The surface this nanobody covers is mostly helical, with a little loop at its edge, and belongs to an ArnR1-like winged helix-turn-helix domain-containing protein from Aeropyrum. The sequence shown may be a single domain of that protein.

Target: MARPVEAVKRLLERWLEGRRRGYVLTLVALRRLEERGEEATVERVREEGLRILERTEGRIDWGVTRDEYTVNMVSSVLRELAESGLVEMVDGGRSIVRYRIARDAEEEFLSSFGHLLQLVRMPK

Starting nanobody: QVQLQESGGGLVQAGGSLRLSCAASGNIFSLYLMGWYRQAPGKEREFVAAILSNGITVYADSVKGRFTISRDNAKNTVYLQMNSLKPEDTAVYYCASFDGQYWGQGTQVTVSS

Structure prediction before any mutation:
Amino acid sequence: MARPVEAVKRLLERWLEGRRRGYVLTLVALRRLEERGEEATVERVREEGLRILERTEGRIDWGVTRDEYTVNMVSSVLRELAESGLVEMVDGGRSIVRYRIARDAEEEFLSSFGHLLQLVRMPK
Amino acid sequence: QVQLQESGGGLVQAGGSLRLSCAASGNIFSLYLMGWYRQAPGKEREFVAAILSNGITVYADSVKGRFTISRDNAKNTVYLQMNSLKPEDTAVYYCASFDGQYWGQGTQVTVSS
Repeated sequence: MARPVEAVKRLLERWLEGRRRGYVLTLVALRRLEERGEEATVERVREEGLRILERTEGRIDWGVTRDEYTVNMVSSVLRELAESGLVEMVDGGRSIVRYRIARDAEEEFLSSFGHLLQLVRMPK
Repeated sequence: QVQLQESGGGLVQAGGSLRLSCAASGNIFSLYLMGWYRQAPGKEREFVAAILSNGITVYADSVKGRFTISRDNAKNTVYLQMNSLKPEDTAVYYCASFDGQYWGQGTQVTVSS
């Protein structure tokens, strides 16, 4: 099934056609939390995304400003990404929803966005 | 800084073909996603096609099946092969980096009926 590739294509189409809501930034932030073994609540993902914006200032335009990257936007973006199949909502009996890169999308995510993960790691 | 330079535009009859090139120089970190936009007189700039460094391509519906984007990473160059051209494709075509931060100066494509 080619759902991850199609999900990436649709995401890029929206991003490039001017519907820039921080989708790629949010995916990268989520992966960074996973790499550190941290729980990915909406608040934690937003905090990581804001840190990435600051670190990559002048090097990467993620299509969203700090003022635009609100809790409400991040929550909405994460739900859209989950509907697309790139992200999964995780509820292990906890009251607060967590997110992760979908297991069946991980290979395509790394293939499509692995370069960005490297750029984010580079010092400012 | 990245600098982008388009070439390959011109005048062509409807049904014909053109190949645009976009050569990039400078700091290449922003080159992982490159694309083409176009702007016709009196209209807003619109997305045409884009390509990731891993080879994934995306196209606007208006050009699917007629245009093909490709890249040569060794030359830091992106190409747009435009086939079955229509008068509606007449525009200035711009090469752009993934975030829209770097733009070329544009190359004119004119398709006569």

Residues are numbered sequentially along each chain, without an antibody numbering scheme. One helical stretch of the site runs from target V5 to E17 and another from E108 to L119, with R20 and R59 to D61 in loops. Both stretches mix hydrophobic and polar side chains. Every structure and outcome here is a computed view of the interface, and none comes from the lab. Each variant is built on, and compared with, the best design so far, called the working design.

## Variant 1: Y32R

Swapping Y32R in CDR1 makes predicted binding weaker. The tyrosine rests against target H115 and L116, whereas the arginine variant cannot be placed reliably on the target. A long, charged side chain may be a poor match for this partly hydrophobic spot. The starting design stays.

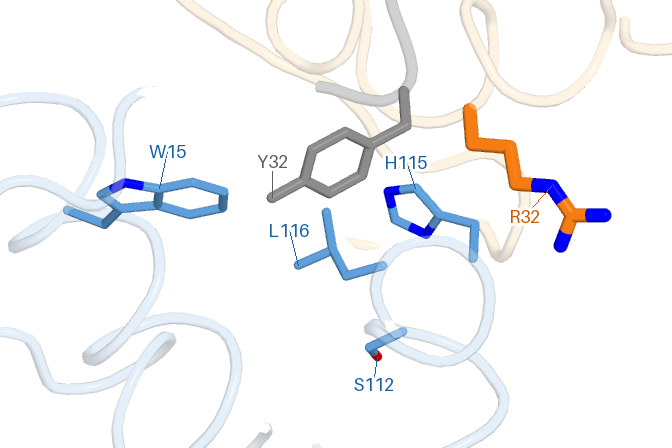
Y32R near target W15, S112, H115 and L116, with the old side chain gray, the new one orange and target residues blue. Throughout, dashed lines are the polar contacts of just the one model drawn; some don't hold up in repeat predictions, and the text doesn't count them.

## Variant 2: L52I, N54L, D99T

With L52I and N54L in CDR2 and D99T in CDR3, predicted binding is weaker. In the working design, L52 lies against target L12 and S112, N54 hydrogen-bonds to target S111, and D99 only brushes target I60 and D61. The variant has no dependable pose. Leucine cannot make the asparagine's side-chain hydrogen bonds, a plausible cost, but the swaps are not tested separately.

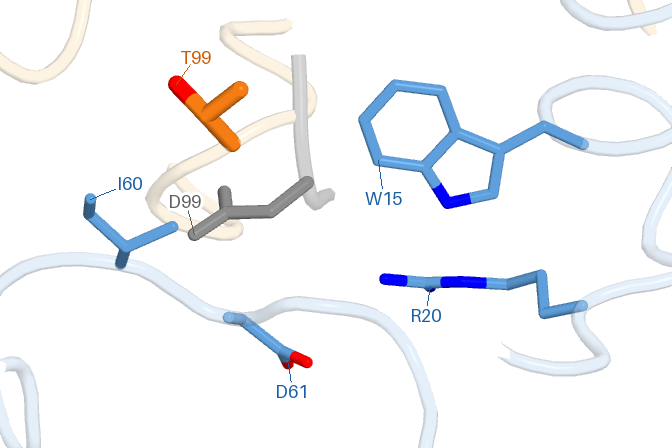
D99T, laid onto the earlier design's pose, with target W15, R20, I60 and D61.

## Variant 3: L33I

Predicted binding weakens with L33I in CDR1. The leucine sits against target W15 and L16, and with isoleucine the binding position becomes uncertain. The two side chains are equal in size and similarly hydrophobic, so shape is the likely issue: isoleucine branches closer to the backbone.

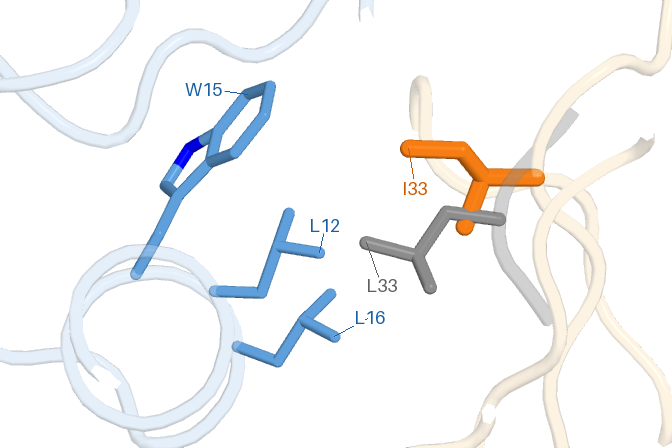
L33I beside target L12, W15 and L16.

## Variant 4: D99E

D99E in CDR3 gives stronger predicted binding. The aspartate only skims target I60 and D61, while the glutamate reaches target L119 and lies against it. Since the charge is unchanged, the extra methylene probably helps by adding reach and some nonpolar surface. This becomes the working design.

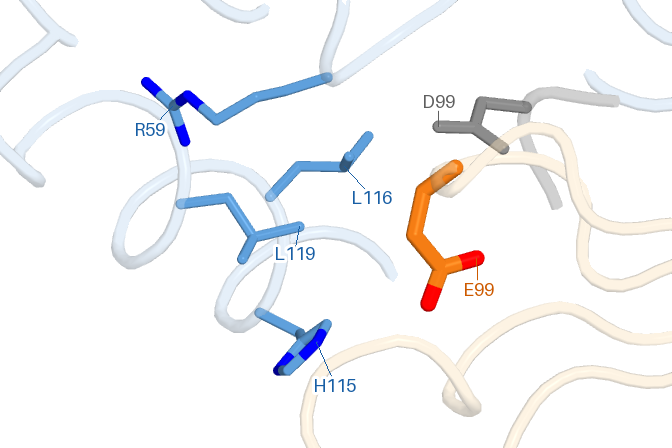
D99E, with the old binder laid onto the new pose, near target R59, H115, L116 and L119.

## Variant 5: S30Y, Y32N, T57S

Combining S30Y and Y32N in CDR1 with T57S in CDR2 makes predicted binding stronger. S30 hardly meets target H115, whereas Y30 settles against target L119. N32 gives up the tyrosine's contact with target L116 but stays against H115, hydrogen-bonding to it and to the backbone of target S112. Binder position 57 remains at the fringe of target K9.

Elsewhere, binder L33 gains target L12, I56 gains target V5, and N54 trades its bond to the target S111 backbone for one to E108. The CDR1 swaps look like the useful ones, though neither is isolated here. All three are carried forward.

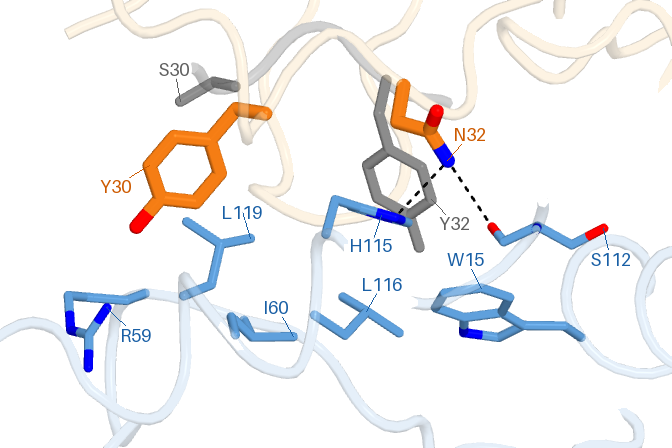
Y32N and S30Y among target W15, R59, I60, S112, H115, L116 and L119.

## Variant 6: Y30R, L33V, E99N

Predicted binding is much weaker with Y30R, L33V and E99N together. R30 loses the contact with target L119 and brings a positive charge close to target R59. The shorter V33 only grazes target W15 and L16, where leucine lay against L12 and W15.

In the working design, E99 now lies along target H115 and L116, hydrogen-bonds to H115 and makes a backbone-to-backbone bond with target D61. N99 has only glancing contacts, and binder N54 also loses target E108. Any of these changes could contribute, and none of the swaps is kept.

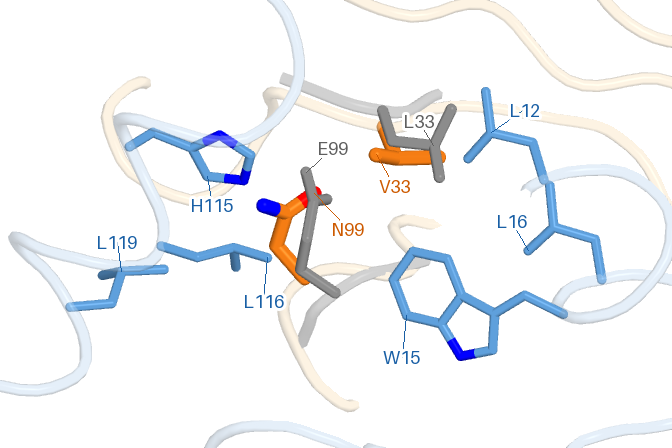
E99N and L33V with target L12, W15, L16, H115, L116 and L119.

## Variant 7: Y30T

On its own, Y30T yields weaker predicted binding. Threonine still meets target L119, but the neighboring binder F29 comes away from target Q118 and L119, and E99 no longer rests against target H115. This suggests that the tyrosine ring helps hold nearby residues in place, beyond making its own contact.

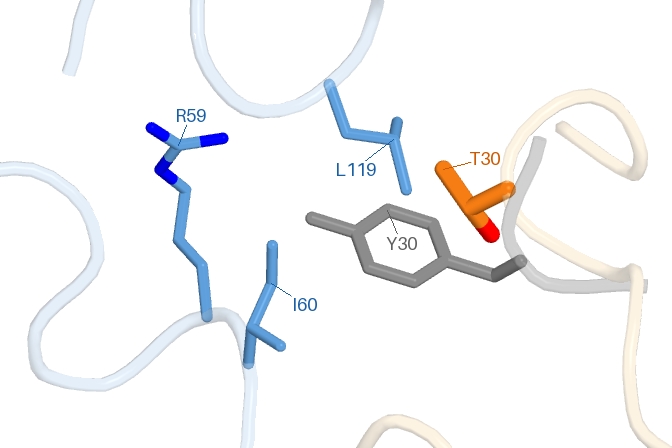
Y30T near target R59, I60 and L119.

## Variant 8: V58E, F98Y, E99L

V58E in CDR2, joined by F98Y and E99L in CDR3, leaves predicted binding far weaker. No trustworthy pose emerges. In the working design, V58 fits against target K9, L12 and E13, and F98 against target L16. A glutamate at 58 could be repelled by E13, tyrosine adds a hydroxyl at a hydrophobic contact, and L99 cannot make the side-chain hydrogen bond to target H115. Their separate effects are unknown.

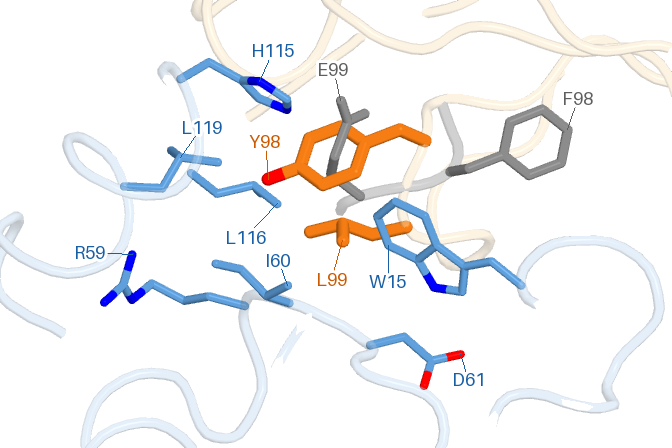
E99L and F98Y, laid onto the earlier design's pose, with target W15, R59, I60, D61, H115, L116 and L119.

## Variant 9: G100T

After G100T in CDR3, predicted binding is stronger. The contacts do not explain why: glycine just brushes target R59, and threonine just brushes R59 and target D61. Meanwhile binder F29 loses target H115, and the binder's own D61 comes close to the like-charged target E17. Replacing a flexible glycine may steady the loop, but that is conjecture. T100 joins the working design.

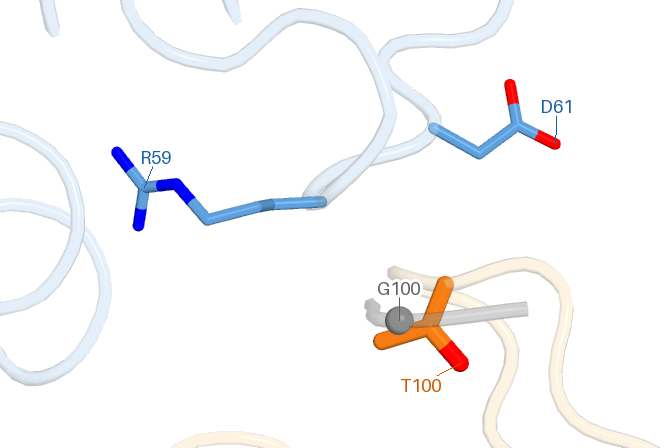
G100T beside target R59 and D61.

## Variant 10: N32A, I56Y, T100D

The swaps N32A, I56Y and T100D make predicted binding much weaker. Alanine lacks the amide that lets N32 bond to target H115 and S112. Tyrosine may be too bulky where I56 nestles against target V5, V8 and K9, and D100 would put an acid near target D61. These remain possibilities, since the variant's placement is too uncertain to interpret.

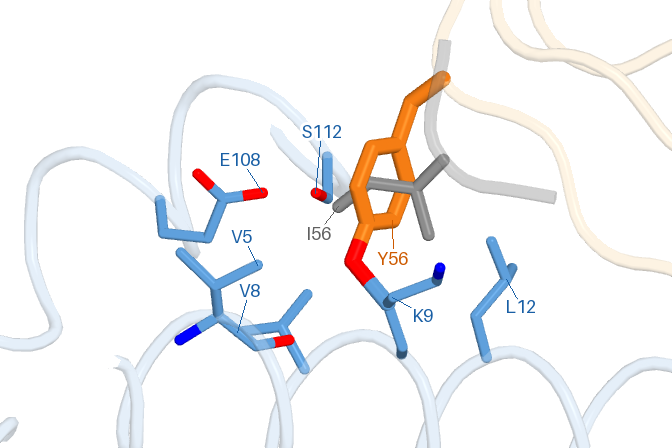
I56Y with target V5, V8, K9, L12, E108 and S112.

## Variant 11: F29Y, A50I, E99D

Far weaker predicted binding follows from F29Y in CDR1, A50I in CDR2 and E99D in CDR3. Y29 keeps target L119 but loses Q118, and I50 presses against target L16, which alanine scarcely reached. D99 loses the hydrogen bonds to target H115 and D61. The whole pose shifts, separating binder F47 from target E17 and breaking the salt bridge from binder K64 to target E13. The shorter acid is a suspect, given variant 4, though the added bulk at 50 could also displace the binder.

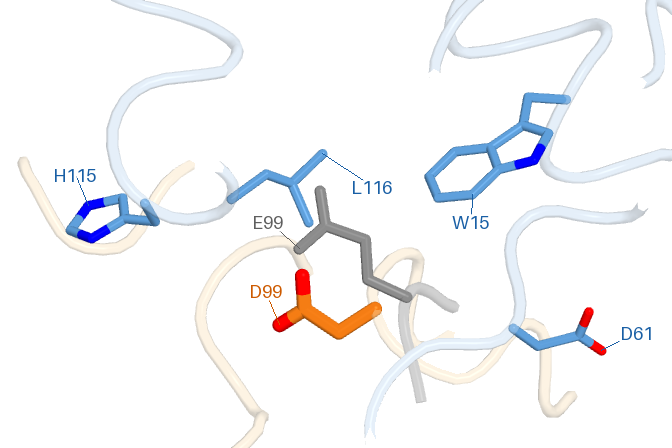
E99D near target W15, D61, H115 and L116.

## Variant 12: N32S, L33V, V58W

Predicted binding is again much weaker, here with N32S, L33V and V58W. The modelled complex is unreliable, so only the old contacts offer clues. Serine may be too short for the bonds to target S112 and H115, and valine too short to span target L12, W15 and L16. Tryptophan may crowd the helix at target K9, L12 and E13.

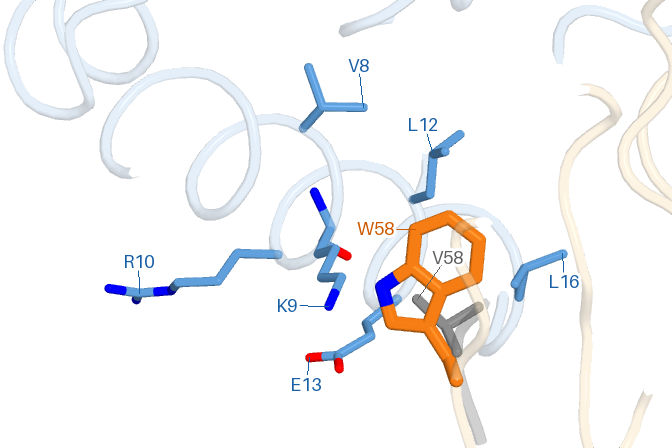
V58W with target V8, K9, R10, L12, E13 and L16.

## Variant 13: N32T, L33V, E99I

N32T, L33V and E99I together give far weaker predicted binding. T32 loses the asparagine's hydrogen bonds and only skims target H115, while V33 has no lasting contact with the target. I99 keeps the backbone bond to target D61 and lies against target W15, I60 and L116, but gives up H115. Its new hydrophobic contacts apparently cannot offset the combined losses.

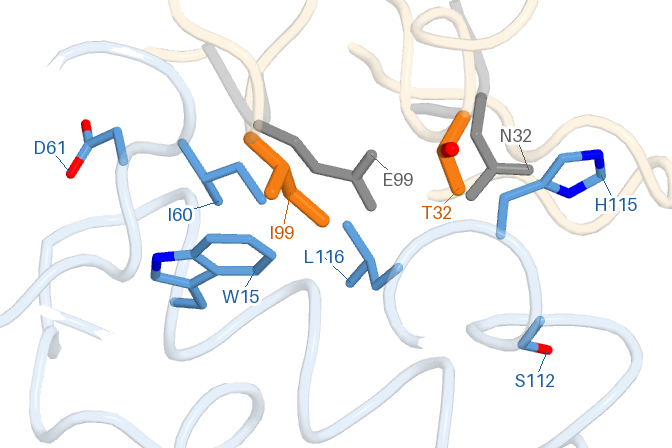
E99I and N32T among target W15, I60, D61, S112, H115 and L116.

## Variant 14: N27F

With N27F alone in CDR1, predicted binding becomes much weaker. N27 makes no persistent contact with the target, yet the phenylalanine variant finds no reliable pose. The contacts offer no explanation, although an effect on the shape of CDR1 is possible.

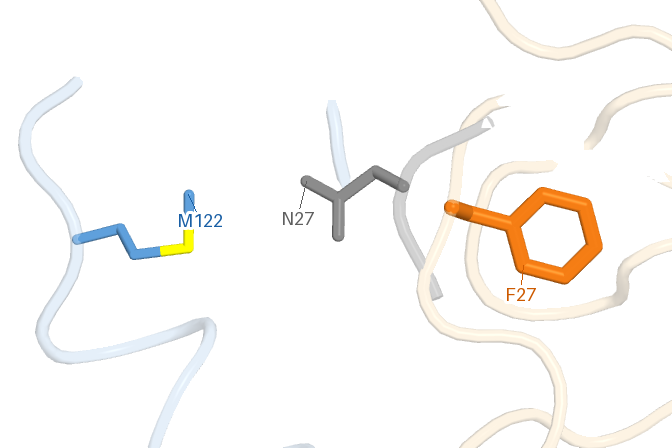
N27F, laid onto the earlier design's pose, with target M122.

## Variant 15: Y30K

Y30K leads to weaker predicted binding. In the current working design, Y30 lies against both target R59 and L119, and lysine keeps only L119. As with threonine, touching L119 seems insufficient without the broad ring. Lysine's positive charge may also be unwelcome near R59.

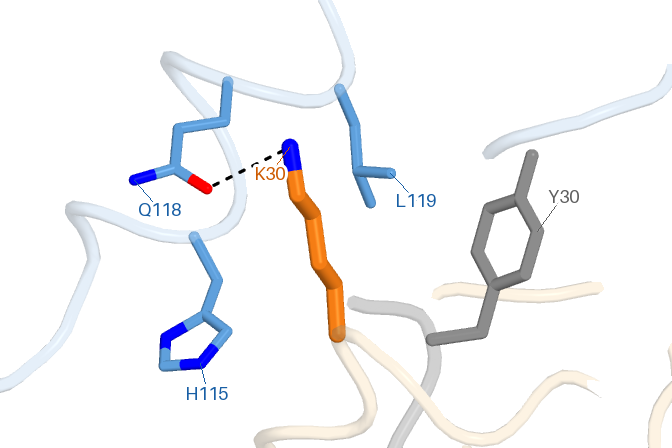
Y30K, with the old binder laid onto the new pose, near target H115, Q118 and L119.

## Variant 16: F29I, N32D, L33F

Predicted binding is far weaker when F29I, N32D and L33F are combined in CDR1. Many contacts survive: I29 keeps target Q118 and L119 and adds M122, and F33 meets target L12, W15 and L16 as leucine did. D32 still bonds to target H115 but loses the S112 backbone, probably because aspartate has no side-chain hydrogen to donate. Binder F47 also loses target E17. These changes only partly account for so large a drop.

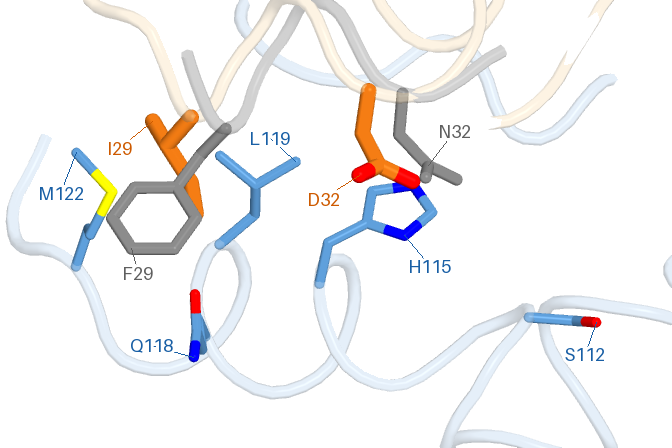
F29I and N32D with target S112, H115, Q118, L119 and M122.

## The final design

The best design overall is variant 9, which carries S30Y, Y32N, T57S, D99E and G100T. Its predicted binding is far stronger than that of the starting nanobody, and its interface is modelled with confidence.

Final nanobody: QVQLQESGGGLVQAGGSLRLSCAASGNIFYLNLMGWYRQAPGKEREFVAAILSNGISVYADSVKGRFTISRDNAKNTVYLQMNSLKPEDTAVYYCASFETQYWGQGTQVTVSS

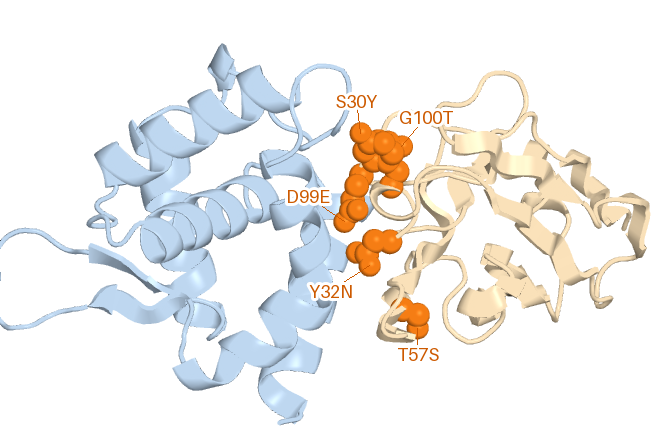
The whole final complex, with the target pale blue, the binder pale orange and side chains that differ from the start as orange spheres.

## What this target wants

The predictions favor well-fitted hydrophobic side chains along the target's first helix. Binder L33 covers target L12, W15 and L16, and even isoleucine substitutes poorly. Binder F47, L52, I56, V58 and F98 extend this cover, and K64 pairs with target E13, though none of these is tested alone.

Along the target's E108 to L119 stretch, the predictions favor hydrogen bonds flanked by aromatic rings. Binder N32 bonds to target H115 and the S112 backbone, and N54 to target E108, S111 and S112. Binder E99 reaches target H115 and L116 and is preferred to aspartate. At the end of the stretch, binder F29 and Y30 cover target L119, with tyrosine preferred at 30 over threonine or lysine. Threonine is favored over glycine at binder position 100, for reasons the contacts leave open.

The predictions argue against positive charge at binder positions 30 and 32, branching near the backbone at 33, and phenylalanine at 27 despite its lack of steady contact in the working design. Extra bulk at 50, 56 or 58 also calls for caution, although that evidence comes only from combined swaps.